# Substitutions in a nanobody directed at a YdhG-like protein

The target was a YdhG-like domain-containing protein from Chitinophagaceae. Its binding site consisted mainly of β-strands and neighbouring loops.

Target sequence: MATVKSDFNQIDEYITAYPPDFQARLQELRKIIRAAAPKAEELISYGMPAYKQQGMLVYFGANKAHIGFYPGGKLSGLDESLQQEISKYKGTPASIHLPYDKAIPKTLVTKIVKYRVSENAANAIIKAEKKAAGKKK

Starting nanobody (VHH) sequence: QVQLVQSGGGLVQAGGSLRLSCAASVRLDYDTPMGWYRQAPGKQRELVADIIFDGFTEYADSGKGRFTISRDNAKNTVYLQMNRLKPEDTAVYYCHAGDMFTGEEIAWGQGTQVTVSS

Here is the predicted structure of the unmutated complex.
Amino acid sequence: MATVKSDFNQIDEYITAYPPDFQARLQELRKIIRAAAPKAEELISYGMPAYKQQGMLVYFGANKAHIGFYPGGKLSGLDESLQQEISKYKGTPASIHLPYDKAIPKTLVTKIVKYRVSENAANAIIKAEKKAAGKKK
Amino acid sequence: QVQLVQSGGGLVQAGGSLRLSCAASVRLDYDTPMGWYRQAPGKQRELVADIIFDGFTEYADSGKGRFTISRDNAKNTVYLQMNRLKPEDTAVYYCHAGDMFTGEEIAWGQGTQVTVSS
């Protein structure tokens, strides 16, 4: 069983706990994320696969009916063209639900992950400036 | 700042039930984990349960099968239903809100005493 307690091959162990057709879709999503963010660390966080590069980037998790994809923050913070593409999927203000019986939207996921990488890099600069300002008060 | 206001708790017999509530002063994002930690005298604060996103939950082994966490997004409130309580569940219970993407703590509730008598 892929668990928080197993650091070695944690994402593979998480995925192998599910039926084979779920596994194929979960691995498809994983490969797309890794290609979009090749420097990101893979880990289990809050019981699900997560990616970290200058902070957490994205999470995904298996549900009975779909994969939940959690790209960080509100989806309304993405540019308008991405929001239009995302509107084709069920979800919440902060999540996209990817059905197991359809291919992962590679271009959309790639754009979102790359956007998140850039956002984390920019936020790291802001956080450093805010910390420096707090020291001078 | 976000304030978490807890209610519930108190004294209960072993085998009994309690429901804890925790209301946030402002709407939190869907990706904000909320949940419960507890601290018994002389022990470190430990996770009890949390809930995130579309209702994904995480439970510590000590309460698994007996405790249920739920979230009412319209009220910015989480609930912890604790059944079949044991004396070892006696602790101060703290509501918590975090940030899954920064790892920073957003807020802690004031704490509520749960005492389970035999």

Numbering ran sequentially along each chain, without an antibody scheme. The target's strands presented M48, Y59, Y70 and H97, and its loops Y46, G72, T92 and P93. All structures and binding changes were computed by modelling each variant, and none was measured. Each trial altered the best binder so far, called the reference.

Trial 1. Y30R/D54T replaced a CDR1 tyrosine lying against target T92 and P93 and a CDR2 aspartate hydrogen-bonded to target Y70 and H97. The variant was predicted to bind far worse than the starting design. It could not be placed reliably, so contacts offered no explanation.

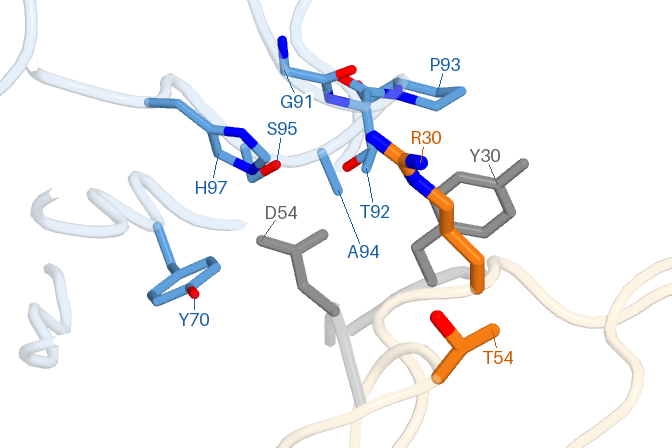
Y30R/D54T overlaid on the reference pose near target Y70, T92, P93 and H97, with old side chains gray, new ones orange and target residues blue. Here and below, any dashes link polar atoms that lie close in one sampled model; some don't hold up in repeat predictions, and the text doesn't count them.

Trial 2. I52T changed a CDR2 isoleucine that only grazed target Y46 and M48. It came out ahead in the prediction and became the reference. Binder T52 rested against target M48, binder E58 hydrogen-bonded to the target G47 backbone, and binder M100 reached target Y70, although binder F101 lost its backbone bond to target M56. The smaller side chain may have let neighbouring residues settle closer.

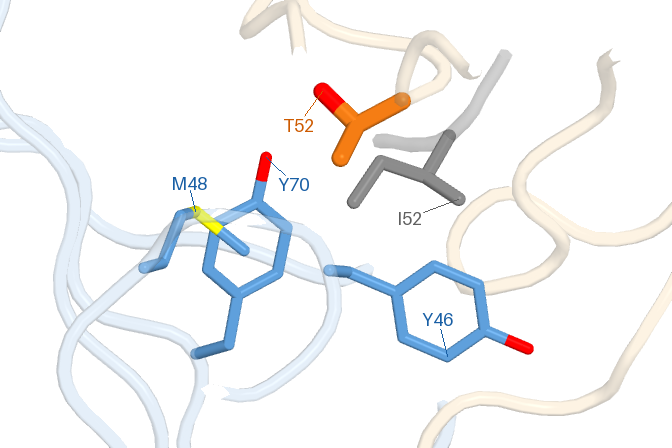
I52T beside target Y46, M48 and Y70.

Trial 3. D54S removed a carboxylate that now hydrogen-bonded to target Y70 and S95. The substitution was predicted to destabilize the complex severely. No dependable arrangement emerged, but serine, short and uncharged, was plausibly unable to bridge the two hydroxyls.

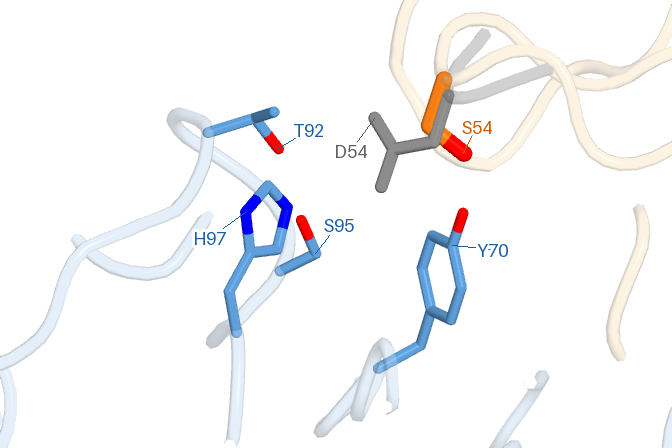
D54S overlaid on the reference pose near target Y70, S95 and H97.

Trial 4. Y30L replaced the ring resting on target T92, P93 and A94. It underperformed greatly in silico. The leucine touched only target P93, binder T52 shifted from target M48 to Y46, and binder E58 lost target G47. A branched side chain probably covered this loop less well than a flat ring.

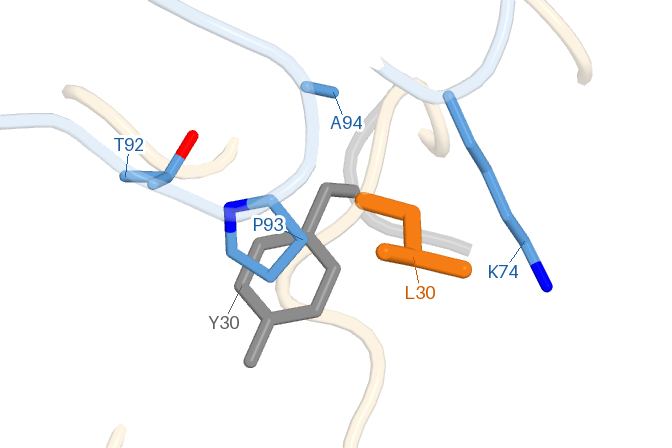
Y30L beside target T92, P93 and A94.

Trial 5. T52G/F56H altered the threonine touching target M48 and a CDR2 phenylalanine nestled among target M48, G61, A62, N63, G68 and Y70. The pair came out far behind in the prediction. Its placement was uncertain, though both substitutions removed nonpolar surface that may have been needed around target M48.

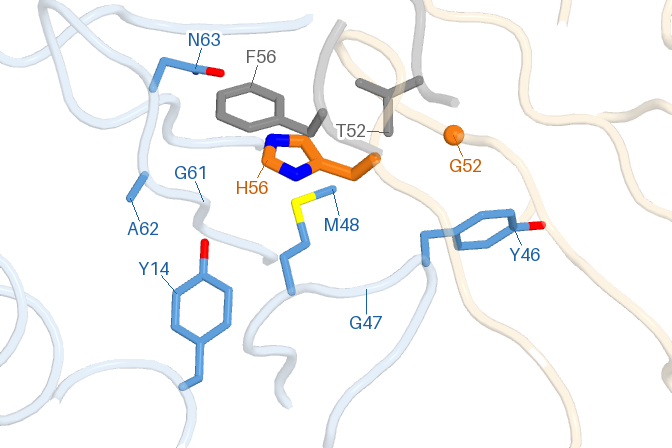
T52G/F56H near target Y46, M48, G61, A62 and N63.

Trial 6. D29N/D99Y replaced a CDR1 aspartate salt-bridged to target K74 and a CDR3 aspartate that brushed target Y46. The variant was predicted to bind much worse. Without a credible model of the complex, the lost salt bridge and the added bulk remained equally possible causes.

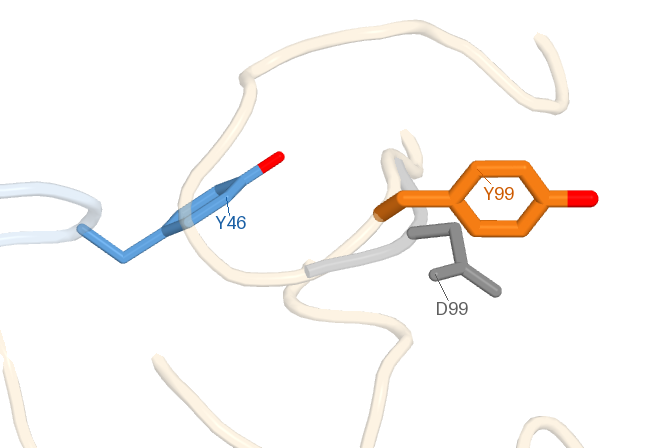
D99Y overlaid on the reference pose beside target Y46.

Trial 7. F56E/F101W changed the ring lying between target M48 and Y70, and a CDR3 ring contacting target M56, L57, Y59, Y70, P71 and G72. Together they were predicted to destabilize the complex greatly. No binding geometry could be trusted. Burying a charge at position 56 or crowding at 101 could have been responsible.

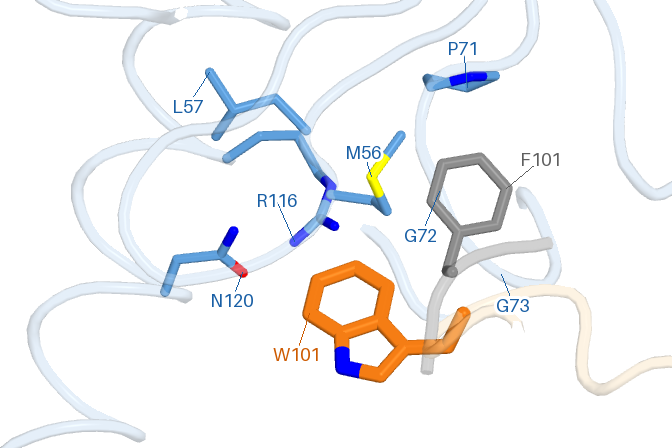
F101W overlaid on the reference pose near target M56, L57, P71 and G72.

Trial 8. D54R reversed the charge of the residue bonded to target Y70 and S95. It underperformed by a wide margin in silico. The binder found no convincing orientation. Arginine's long side chain donates hydrogen bonds, and it probably suited this polar cluster less well than an acceptor did.

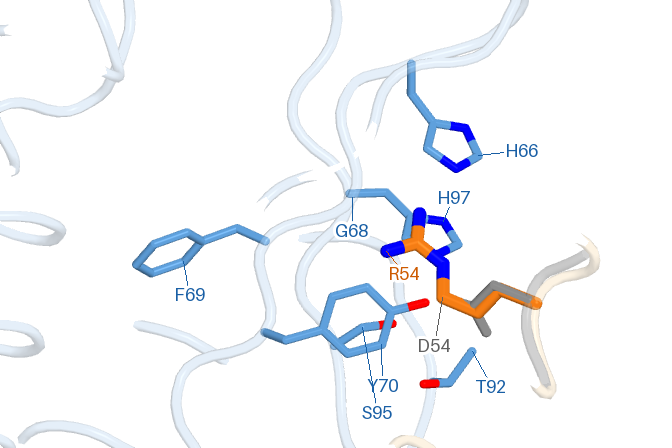
D54R overlaid on the reference pose near target Y70, T92, S95 and H97.

Trial 9. T52D/F101H replaced the threonine on target M48 and the phenylalanine spanning target M56, L57, Y59 and Y70 through G72. The variant fell far behind in the prediction. Binder D52 hydrogen-bonded to target Y70, while binder H101 kept only target G72, bonding to its backbone. These bonds and some new contacts elsewhere apparently did not repay the lost nonpolar packing, although neither substitution was isolated.

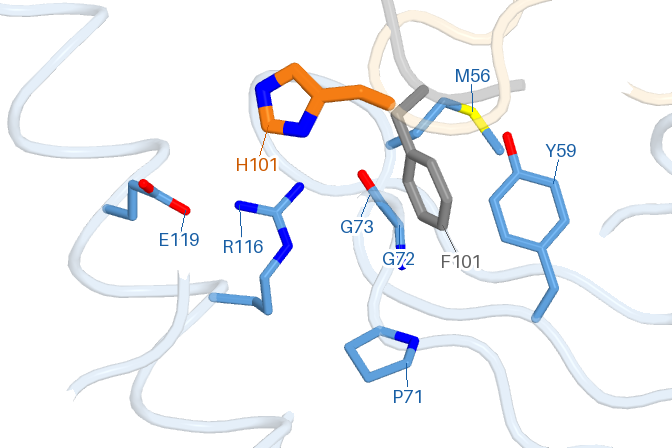
F101H near target M56, Y59, P71 and G72.

Trial 10. D54E/D99N lengthened the acid bonded to target Y70 and S95 and neutralized the one skimming target Y46. The pair was predicted to stabilize the complex and joined I52T in the reference. Binder E54 kept both hydrogen bonds, added one to target H97 and leaned on target T92, while binder N99 stayed peripheral. Binder T52 loosened from target M48, and binder E58 lost its bond to target G47. Glutamate's reach offered a plausible explanation, but removing the charge at position 99 may also have contributed.

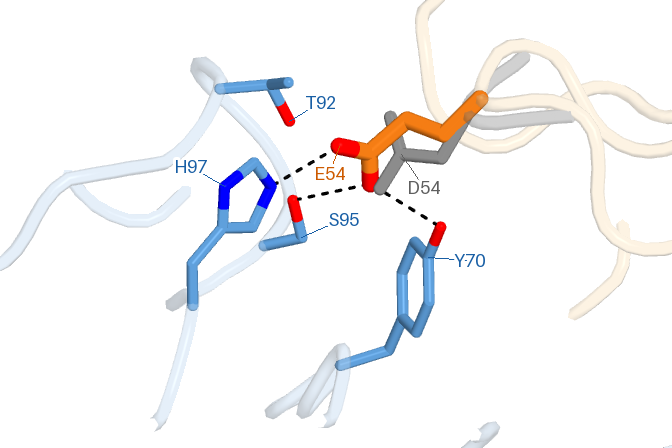
D54E among target Y70, T92, S95 and H97.

Trial 11. T52I/I106V restored isoleucine where threonine now lightly touched target M48 and Y70, and shortened a CDR3 residue with no persistent target contact. This variant was predicted to bind far worse. Binder I52 pressed against target Y46 and Y70, and binder V106 still had no lasting partner. Consistent with trial 2, bulk at position 52 may have hindered seating despite adding contacts, though an effect of I106V was not excluded.

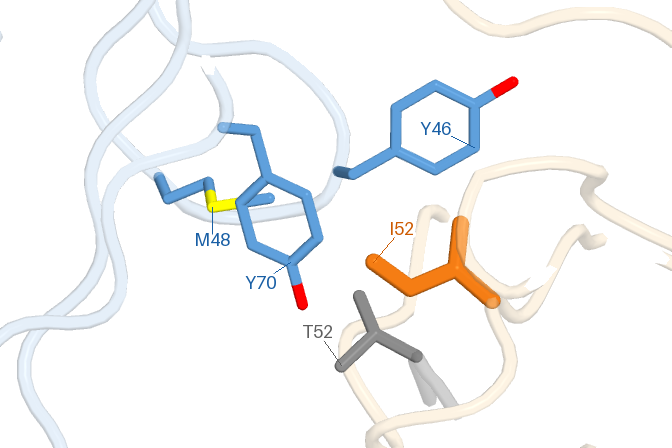
T52I beside target Y46, M48 and Y70.

Trial 12. F101M exchanged the ring contacting target M56, L57, Y59 and Y70 through G72 for a flexible chain. It underperformed the reference in silico. Methionine retained only target G72, suggesting that this patch required the ring's shape as well as its hydrophobicity.

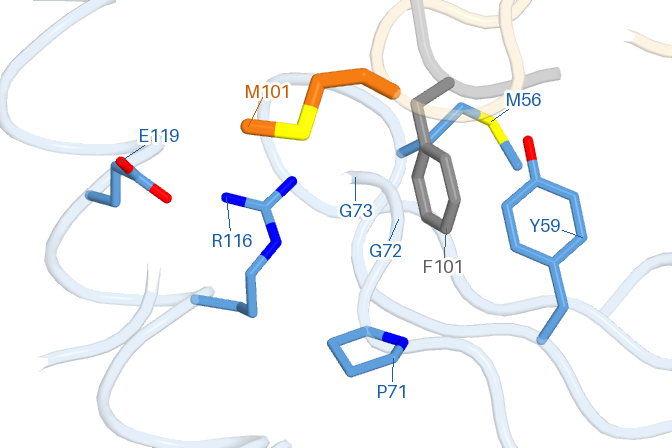
F101M near target M56, Y59, P71 and G72.

Trial 13. F56Y/G98R added a hydroxyl to the ring on target M48, G61, A62 and Y70, and replaced a CDR3 glycine lacking regular target contact. The variant was predicted to bind better and became the reference. Binder Y56 preserved the packing and hydrogen-bonded to target N63 and the target G61 backbone, whereas binder R98 scarcely reached target Y46. Polar anchoring of an already seated ring may have helped, although the two substitutions were not separated.

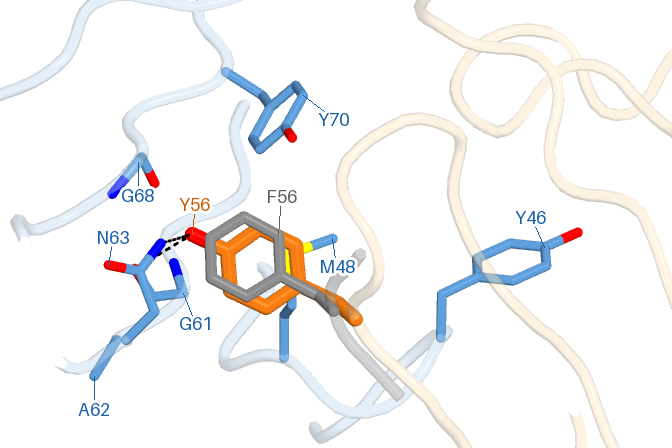
F56Y among target M48, G61, A62, N63 and Y70.

Trial 14. D50N/Y56K changed a CDR2 aspartate lying against target Y46 and the tyrosine bonded to target G61 and N63. It came out behind in the prediction. Binder N50 still touched target Y46. Binder K56 kept target M48 and bonded to target N63 and the A62 backbone, but lost target G61 and Y70. Lysine probably could not reproduce the ring's broad packing, though the lost charge at position 50 may have mattered too.

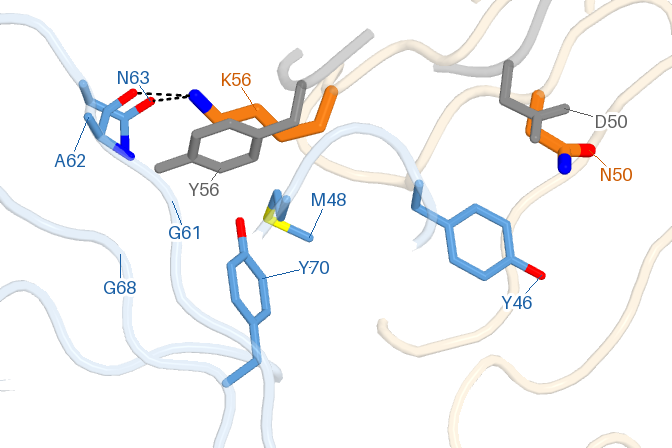
D50N/Y56K near target Y46, M48, A62 and N63.

Trial 15. Y56R/F101L replaced the tyrosine covering target M48, G61, A62 and Y70 and the phenylalanine on target L57, Y59 and Y70 through G72. The pair was predicted to destabilize the complex strongly. The model was too uncertain to assign contacts, but losing both rings plausibly weakened two packing sites at once.

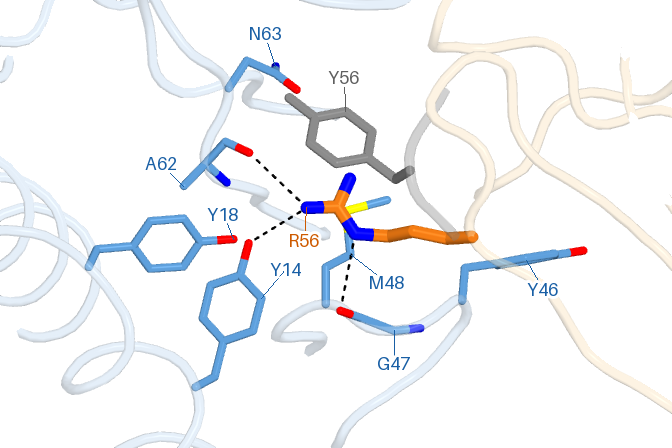
Y56R near target Y46, M48, A62 and N63.

Trial 16. Y30W/P33A enlarged the ring on target T92 and P93 and replaced a CDR1 proline touching target Y46. The variant was predicted to bind worse. Both new residues kept those partners, and binder D29 gained a salt bridge to target K74, so the contacts did not explain the result. Losing proline may have loosened CDR1.

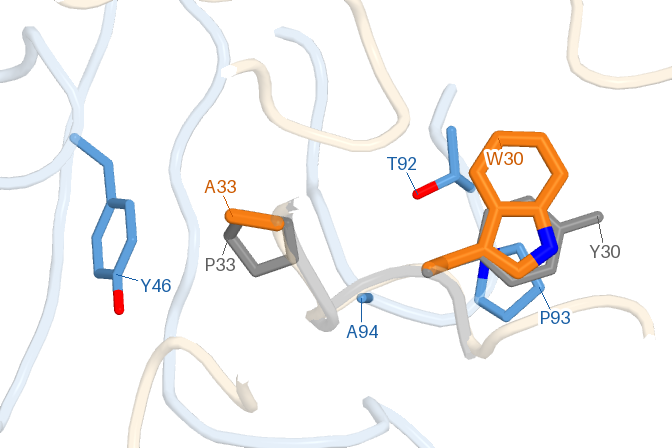
Y30W/P33A near target Y46, T92, P93 and A94.

The best design was that of trial 13, carrying I52T/D54E/F56Y/G98R/D99N. It was predicted to bind far better than the starting nanobody, with a confidently modelled interface.

Final sequence: QVQLVQSGGGLVQAGGSLRLSCAASVRLDYDTPMGWYRQAPGKQRELVADITFEGYTEYADSGKGRFTISRDNAKNTVYLQMNRLKPEDTAVYYCHARNMFTGEEIAWGQGTQVTVSS

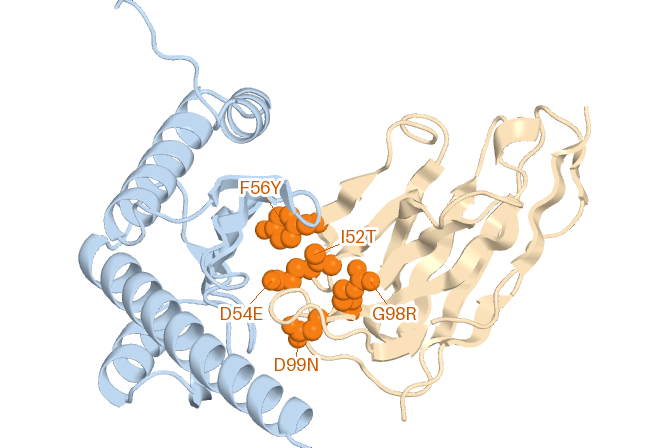
The final complex, with the target pale blue, the binder pale orange and side chains differing from the start as orange spheres.

Overall, the predictions favored three aromatic binder residues: tyrosine at 30 against target T92 and P93, tyrosine at 56 packing near target M48 while bonding to target G61 and N63, and phenylalanine at 101 across target L57, Y59 and Y70 through G72. They also favored a compact threonine at 52 and an acid at 54, where glutamate reached target Y70, S95 and H97. Binder E54 and Y56 were favored in combination with N99 and R98, respectively. Binder P33, D50, E58 and M100 completed the interface around target Y46, with M100 also engaging target Y59 and Y70, but none was varied alone.

Single substitutions argued against leucine at 30, isoleucine at 52, serine or arginine at 54 and methionine at 101. Paired substitutions cautioned, less directly, against histidine or charged residues at 56 and tryptophan, histidine or leucine at 101. New hydrogen bonds accompanied better predicted binding only where the aromatic packing was preserved.